The target is a DUF2267 domain-containing protein from Hyphomicrobiales.

Target sequence: MQDVLNRIAAETGLTPEKAMEAVGHILNYMKNEATDPAVETMIAETPGAEAAMASAGGGGMMGSVMGAFGGGIMALGAKLMGMGLDMGQIRMIATELVTYAKANAGAETVDRVIATTPGLSQFA

Starting binder, a nanobody numbered sequentially along its chain: EVQLVESGGGLVRAGGSLRLSCAASLRTSDDVILGMGWFRQDPGKEREFVAAIYLIFDYTSYPDSVKGRFTISKDNARNAVYLQMNNLKPEDTAVYYCAVATFNRRTGEPPLYWGQGTQVTVSS

The predicted pose of the binder on its target:
Amino acid sequence: MQDVLNRIAAETGLTPEKAMEAVGHILNYMKNEATDPAVETMIAETPGAEAAMASAGGGGMMGSVMGAFGGGIMALGAKLMGMGLDMGQIRMIATELVTYAKANAGAETVDRVIATTPGLSQFA
Amino acid sequence: EVQLVESGGGLVRAGGSLRLSCAASLRTSDDVILGMGWFRQDPGKEREFVAAIYLIFDYTSYPDSVKGRFTISKDNARNAVYLQMNNLKPEDTAVYYCAVATFNRRTGEPPLYWGQGTQVTVSS
Repeated sequence: MQDVLNRIAAETGLTPEKAMEAVGHILNYMKNEATDPAVETMIAETPGAEAAMASAGGGGMMGSVMGAFGGGIMALGAKLMGMGLDMGQIRMIATELVTYAKANAGAETVDRVIATTPGLSQFA
Repeated sequence: EVQLVESGGGLVRAGGSLRLSCAASLRTSDDVILGMGWFRQDPGKEREFVAAIYLIFDYTSYPDSVKGRFTISKDNARNAVYLQMNNLKPEDTAVYYCAVATFNRRTGEPPLYWGQGTQVTVSS
């Protein structure tokens, strides 16, 4: 995973540690929102995934304002924007993560996860 | 802060169509739109979610009660969102509110802004 984090850091201006947090936020979103249990397999088979998830923290606080729109994707957006990322950078990080996960956990497993996670089907 | 201008309500017979519009004006470059959507409210009831478009990943969401009949779309050039309502039923009668979820990069606050509401009445 370190090569992915270094590439993200170079493209976004984040430190590698902050890039790890951003990846962790996306992985936590996938775990919380995917409706296919393949998400657990993807996390187990993707080196560095659990460490990234831990670095981003376990609990996302969602304001009642964010809950008005049905929650998880808005909370993810707020967390990533709060790190200084823009929408294009967020899409780039998601692309890098999905590519890395496919190379390690297999395209079939990852495709099931993103197909059942709100907003991620575009990364298939 | 964000200012909202909404329009498009009215009276229509069952089976008819209406298109609602909502345009958002951002006051500073620190304000970022995370999502736009529509809610509706019957007198004496809580507001009900109707549709949203999330700018994170361009994801759209609808409750089952309107899926296939209502379509949300956006115009990025105008910071506008539209709700196309087809095959309207008497139970769709309500005051419809535009909502815009934002994030302020400087303060970290994610305020939610509401329109004044527009009446939609569907006669049988």

All structures and binding effects described here come from computation, not measurement.

## Val100 in CDR3

The first mutant has isoleucine in place of the binder's Val100, which only grazes the target's Phe69. With this replacement, the binder is predicted to hold the target about as firmly. Ile100 finds no lasting contact, and binder Ile56 loses touch with target Gly77. The extra carbon apparently has nothing to pack against, and the starting design remains the current lead.

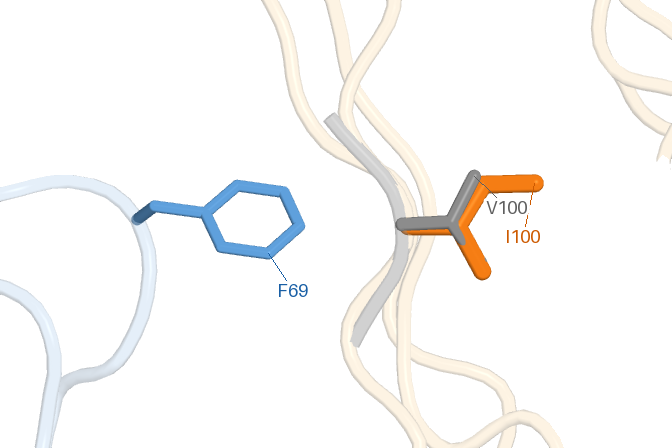
Isoleucine in place of Val100 beside target Phe69, with the old side chain gray, the new one orange and the target blue. Only one of the repeated predictions is pictured each time, with dashes for its possible hydrogen bonds; only those that persist from model to model count as bonds in the text.

## Leu55 in CDR2

Tryptophan goes in place of Leu55, whose backbone hydrogen-bonds to target Arg91. The replacement is worth a look, because it hardly moves predicted binding. Trp55 keeps the bond, which needs no particular side chain, and neighboring Ile56 adds its own backbone bond to Arg91. The large ring gains no packing, and the current lead stands.

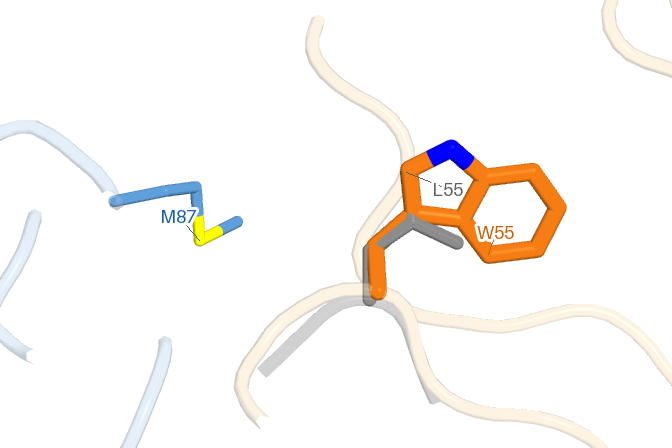
Tryptophan in place of Leu55, with target Met87.

## Leu55 again

This mutant has glycine in place of Leu55, the residue bonded through its backbone to target Arg91. Here's what that does: it lowers predicted affinity. Gly55 loses the bond and just brushes target Met87. Binder Phe103 leaves target Met81, though small contacts appear elsewhere. Since leucine and tryptophan both keep the bond, glycine's flexibility may unsettle this stretch of CDR2. The replacement is dropped.

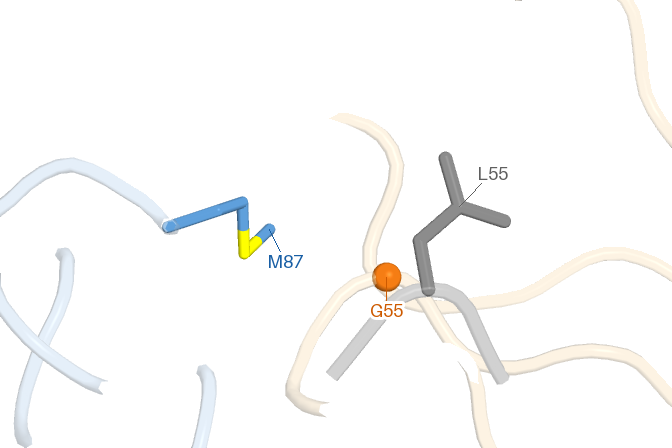
Glycine in place of Leu55, with target Met87.

## Pro111 in CDR3

Phenylalanine goes in place of Pro111, which has no stable contact with the target. The modelled binder holds on about as firmly as the current lead. The ring only skims target Val65 and Met66, while target Met81 trades binder Val32 for Leu55 amid other small shifts. A hydrophobic group probably adds little unless it can be buried, and it is not kept.

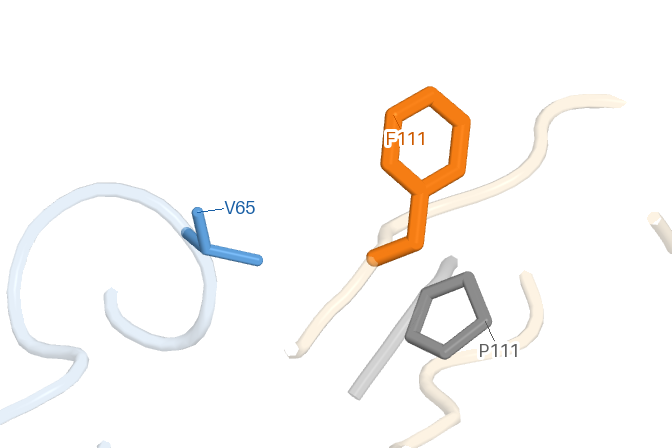
Phenylalanine in place of Pro111, with target Val65.

## Pro110 in CDR3

Glutamine in place of Pro110 removes a ring that rests on target Met66. This one is of interest because it leaves predicted binding about where it was. Gln110 lies against Ala78 in a target helix instead, and binder Tyr54 loses its hydrogen bond to the backbone of target Phe69. Gains and losses may roughly cancel, and the current lead is unchanged.

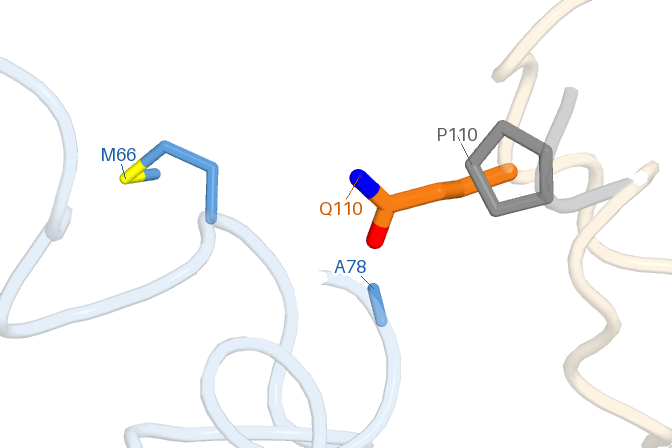
Glutamine in place of Pro110, with target Met66 and Ala78.

## Phe57 in CDR2

Valine goes in place of Phe57, which sits among target Ile73, Leu76, Ile90, Arg91, Ala94, Gly119, Leu120 and Phe123 and hydrogen-bonds through its backbone to Gln122. The effect on predicted affinity is a steep fall, and the mutant cannot be placed reliably on the target. Valine is probably too short to fill this largely hydrophobic pocket between the helices and the C-terminal loop. Phe57 stays.

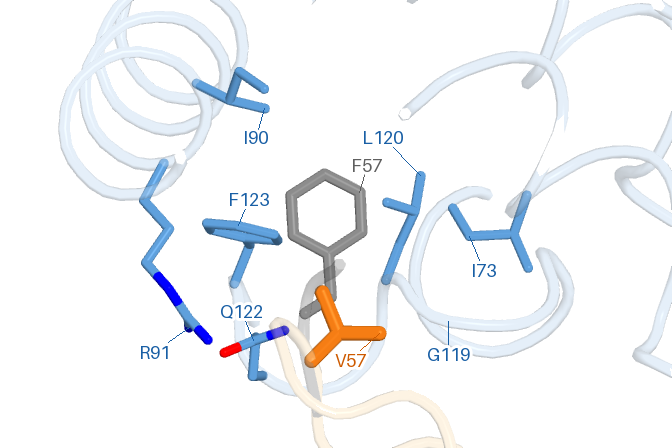
Valine in place of Phe57, with target Ile73, Ile90, Arg91, Gly119, Leu120, Gln122 and Phe123.

## Leu112 in CDR3

The next mutant has glutamate in place of Leu112, which leans on target Phe69. With glutamate, the binder is predicted to hold the target more firmly. Glu112 lies against target Gly67 and hydrogen-bonds to the backbone of Ala68. Binder Trp114 also reaches Ala68, and Leu34 meets target Gly77. The exposed backbone of this target loop likely suits a polar side chain, offering a bond that leucine's cannot make. This mutant becomes the current lead.

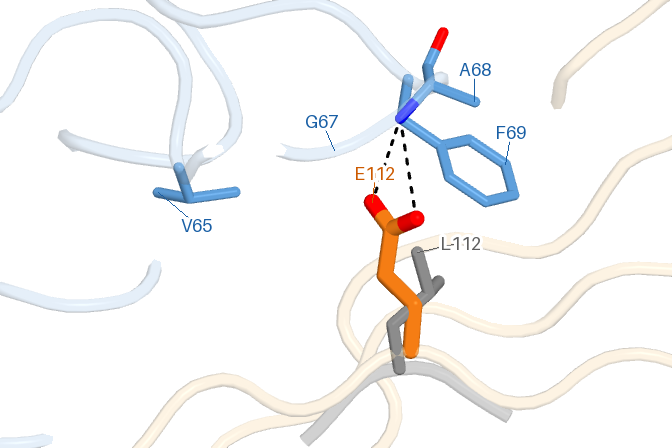
Glutamate in place of Leu112, with target Val65, Gly67, Ala68 and Phe69.

## Ala101 in CDR3

Glycine in place of Ala101 removes a methyl group that presses on target Phe69 and Met74. The replacement deserves attention because it improves predicted binding. Gly101 has only glancing contact with either residue, but binder Glu112 now packs against Phe69. Losing the methyl may let CDR3 settle more comfortably around that ring. Gly101 joins Glu112 in the current lead.

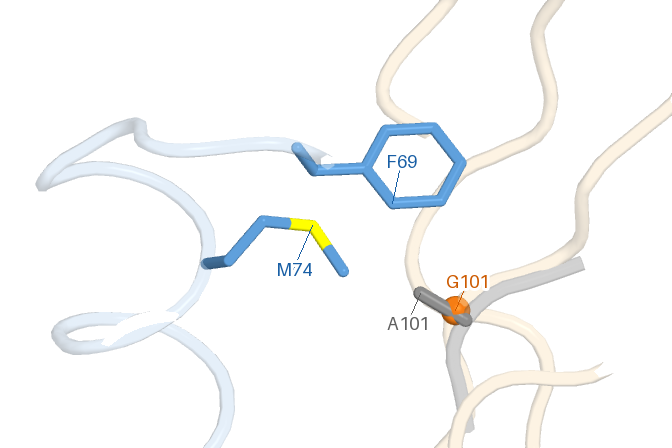
Glycine in place of Ala101, with target Phe69 and Met74.

## Gly108 in CDR3

Lysine goes in place of Gly108, which makes no regular contact with the target. Here's the result: computed affinity stays about level. Lys108 hydrogen-bonds to the backbone of target Gly82, and binder Arg105 to that of Met81. Such bonds from long, flexible side chains may do little more than replace bonds to water. The lysine is not carried forward.

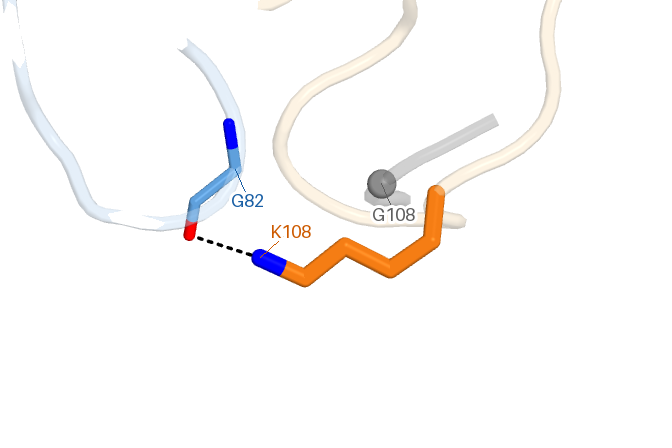
Lysine in place of Gly108, with target Gly82.

## Tyr54, Ile56 and Tyr59

This CDR2 mutant has threonine in place of Tyr54, tyrosine in place of Ile56 and phenylalanine in place of Tyr59. All three original residues touch target Ile73. Tyr54 also covers Phe69 and Met74 and bonds to the Phe69 backbone, Ile56 meets Gly77 and Met87, and Tyr59 meets Pro118 and Gly119.

With these replacements, the binder is expected to hold the target far less firmly, and no dependable complex emerges. Reshaping so much of the surface around Ile73 plausibly spoils the fit, though no single replacement can be blamed. None is kept.

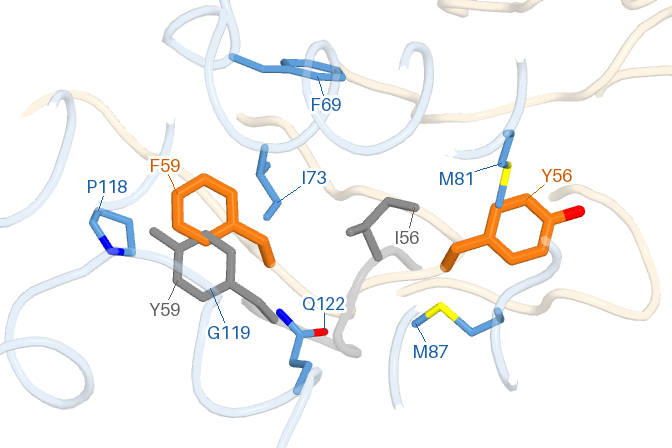
Tyrosine in place of Ile56 and phenylalanine in place of Tyr59, with target Phe69, Ile73, Met81, Met87, Pro118, Gly119 and Gln122.

## Leu34 in CDR1

Glutamine goes in place of Leu34, which lies against Met74 and Ala78 on a target helix. It is worth a look, because it severely impairs predicted binding. The model no longer settles on a trustworthy arrangement. Glutamine is close to leucine in size, so the likely problem is a polar amide on a nonpolar surface. The current lead keeps Leu34.

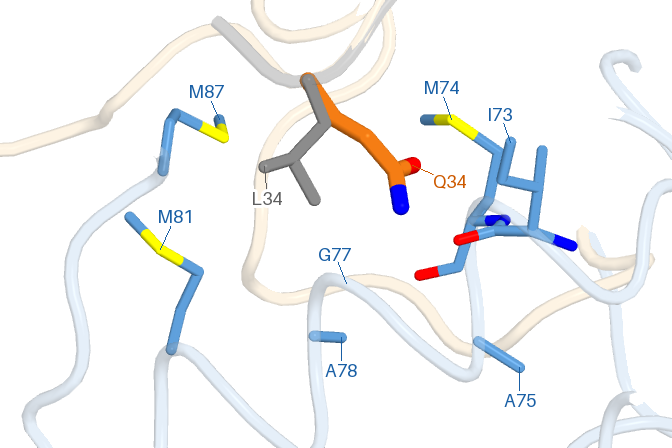
Glutamine in place of Leu34, overlaid on the earlier design's pose, with target Ile73, Met74, Gly77, Ala78, Met81 and Met87.

## Gly35, Leu55 and Pro110

This mutant has alanine in place of Gly35 in CDR1, tyrosine in place of Leu55 and valine in place of Pro110. In the current lead all three touch the target only lightly: Gly35 at Phe69 and Met74, Leu55 at Met87 and Arg91, and Pro110 at Ala78. Here's what the combination does: it raises predicted affinity.

Ala35 now packs against Phe69 and Met74, Tyr55 against Met87, and Val110 against target Val65. Binder Arg105 gains a bond to the backbone of target Met81, while Leu34 leaves Ala78. Turning loose contacts into snug nonpolar ones probably explains the gain, but the credit cannot be divided. All three enter the current lead.

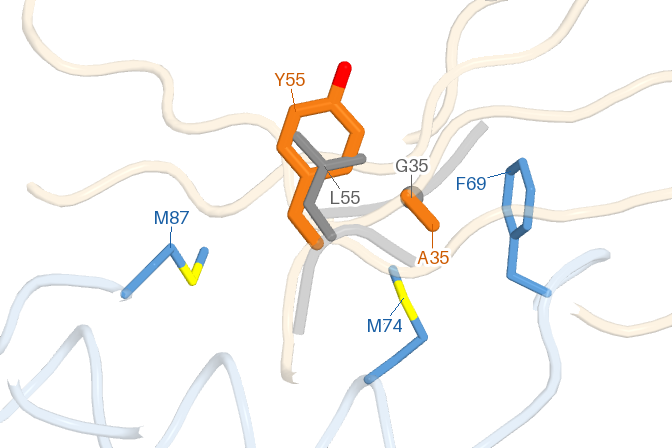
Alanine in place of Gly35 and tyrosine in place of Leu55, with target Phe69, Met74 and Met87.

## Phe57 again

Tyrosine in place of Phe57 adds a hydroxyl to the ring enclosed by target Leu76, Ile90, Ala94, Gly119, Leu120 and Phe123. With tyrosine, the binder's predicted hold is much weaker, and its position on the target becomes uncertain. The pocket may have neither room nor a bonding partner for the hydroxyl. Taken with the valine result, this suggests a need for both the right size and a nonpolar tip. Phe57 is retained.

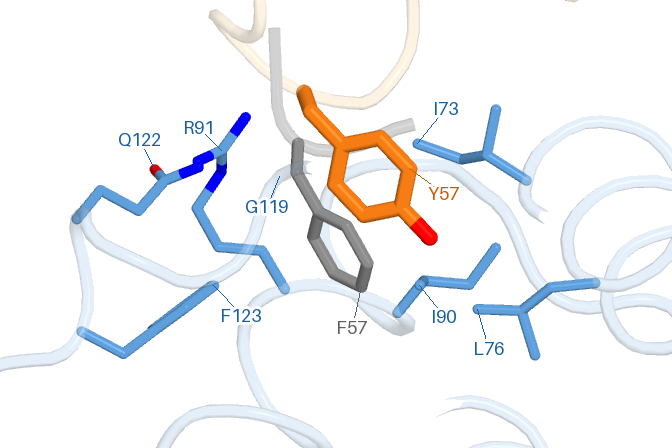
Tyrosine in place of Phe57, overlaid on the earlier design's pose, with target Ile73, Leu76, Ile90, Arg91, Gly119, Gln122 and Phe123.

## Ala99 in CDR3

Proline goes in place of Ala99, which sits against target Phe69. The replacement is notable for making little difference to predicted binding. Pro99 keeps the contact, binder Phe39 loses its own with that ring, and Tyr54 shifts its hydrogen bond from the backbone of Phe69 to that of target Gly70. Either compact side chain seems to serve, and the current lead stays as it is.

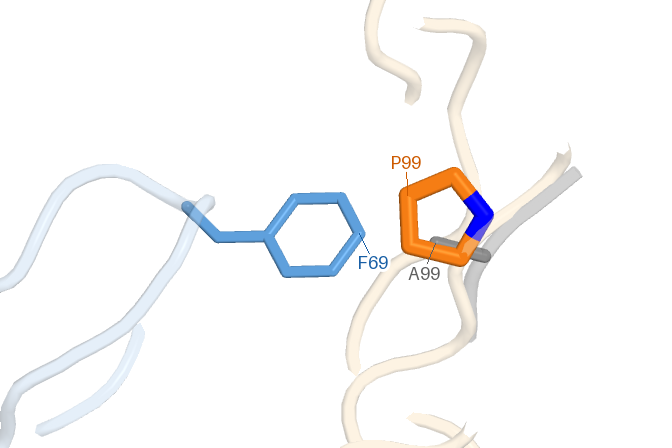
Proline in place of Ala99, with target Phe69.

## Leu34, Tyr59 and Gly101

This mutant has proline in place of Leu34, phenylalanine in place of Tyr59 and serine in place of Gly101. On the target, Leu34 contacts Met74 and Gly77, Tyr59 contacts Ile73, Pro118 and Gly119, and Gly101 skims Phe69 and Met74. Together the replacements lower predicted affinity sharply.

Pro34 exchanges Gly77 for Met81, Phe59 loses Ile73, and Ser101 presses on Phe69. Binder Tyr55, Arg105 and Glu112 lose their contacts with target Met87, Met81 and Phe69, respectively. Proline may distort CDR1, and serine may restore the crowding suspected with alanine, but their effects cannot be separated. The set is discarded.

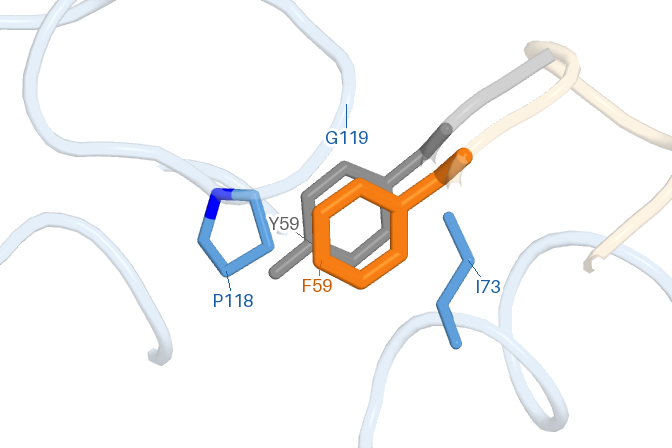
Phenylalanine in place of Tyr59, with target Ile73, Pro118 and Gly119.

## Thr28, Asp58 and Gly108

Serine goes in place of Thr28 in CDR1, glycine in place of Asp58 in CDR2 and lysine in place of Gly108. Of the originals, only Asp58 engages the target, through a salt bridge to Arg91. With these replacements, the modelled binder holds the target less firmly.

Ser28 and Gly58 make no lasting contact, Lys108 just brushes target Gly82, and binder Glu112 comes off target Phe69. The lost salt bridge is the likeliest cause, since Lys108 alone was about neutral in an earlier lead, but the Asp58 replacement is never tested by itself. The current lead stands.

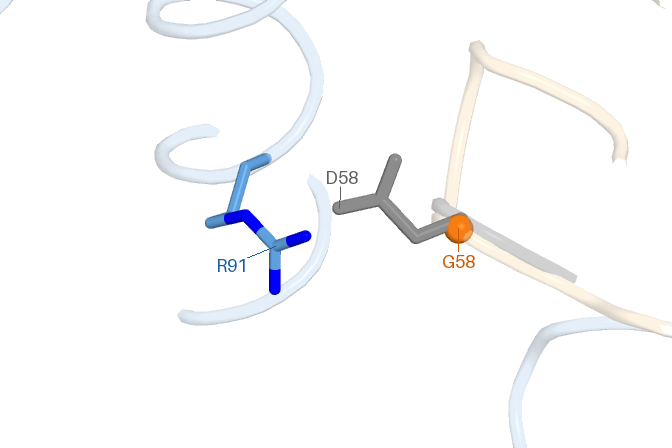
Glycine in place of Asp58, with target Arg91.

## Phe103 in CDR3

Histidine goes in place of Phe103, which covers target Ala78, Met81 and Gly82. The replacement is instructive because it greatly impairs predicted binding. His103 retains only Met81. Despite some new contacts elsewhere, binder Tyr55 leaves target Met87, Phe57 leaves Leu76, and Arg105 loses its bond to Met81. A smaller, more polar ring probably covers this nonpolar helix surface poorly, and it is not adopted.

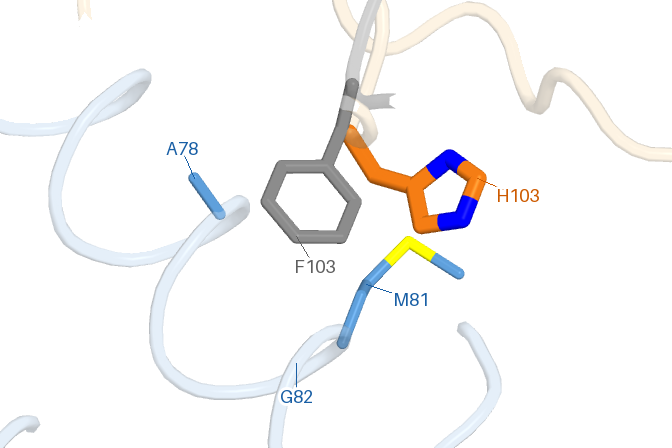
Histidine in place of Phe103, with target Ala78, Met81 and Gly82.

## Ile56 in CDR2

Serine goes in place of Ile56, which nestles among target Ile73, Gly77 and Met87. Here's what it does to the binder: predicted affinity drops steeply, leaving no reliable bound pose. Small, polar serine likely leaves a gap between the target's helices, where isoleucine fills the space above Gly77. The current lead keeps Ile56.

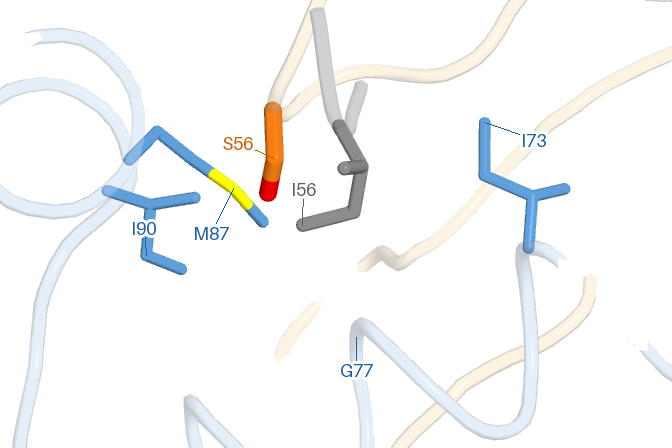
Serine in place of Ile56, overlaid on the earlier design's pose, with target Ile73, Gly77, Met87 and Ile90.

## The resulting design

The best design overall carries Ala35, Tyr55, Gly101, Val110 and Glu112. It is predicted to bind far better than the starting nanobody, and its interface is modelled with confidence.

Final sequence: EVQLVESGGGLVRAGGSLRLSCAASLRTSDDVILAMGWFRQDPGKEREFVAAIYYIFDYTSYPDSVKGRFTISKDNARNAVYLQMNNLKPEDTAVYYCAVGTFNRRTGEVPEYWGQGTQVTVSS

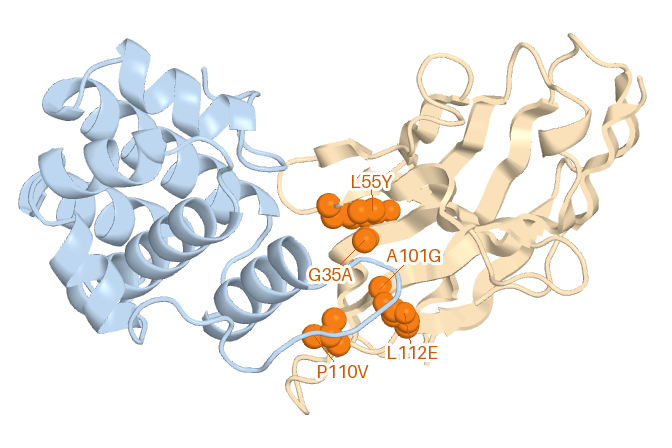
The whole final complex, with the target pale blue, the binder pale orange and side chains that differ from the start as orange spheres.

## What this target wants

The predictions favor closely fitted hydrophobic side chains against the target's helices. Binder Phe57 fills the pocket lined by Leu76, Ile90, Ala94, Leu120 and Phe123. Ile56 spans Ile73, Gly77 and Met87, Leu34 lies on Met74 and Gly77, and Phe103 covers Ala78, Met81 and Gly82. Every shorter or more polar residue tried alone at these positions brings a large predicted loss, even tyrosine at 57. Tyr54 and Tyr59 also pack on target Ile73 and seem worth keeping, though both are changed only in combinations.

Around target Phe69, the models prefer glycine at binder position 101 and a glutamate at 112 that can bond to the backbone of Ala68. Ala35, Tyr55 and Val110 are favored as a set for their nonpolar packing. Near target Arg91, the predictions argue against glycine at 55 and, less directly, for keeping the Asp58 salt bridge. Proline at 99, isoleucine at 100, lysine at 108 and phenylalanine at 111 are tolerated but offer no clear predicted gain, so an added contact does not in itself make a better design.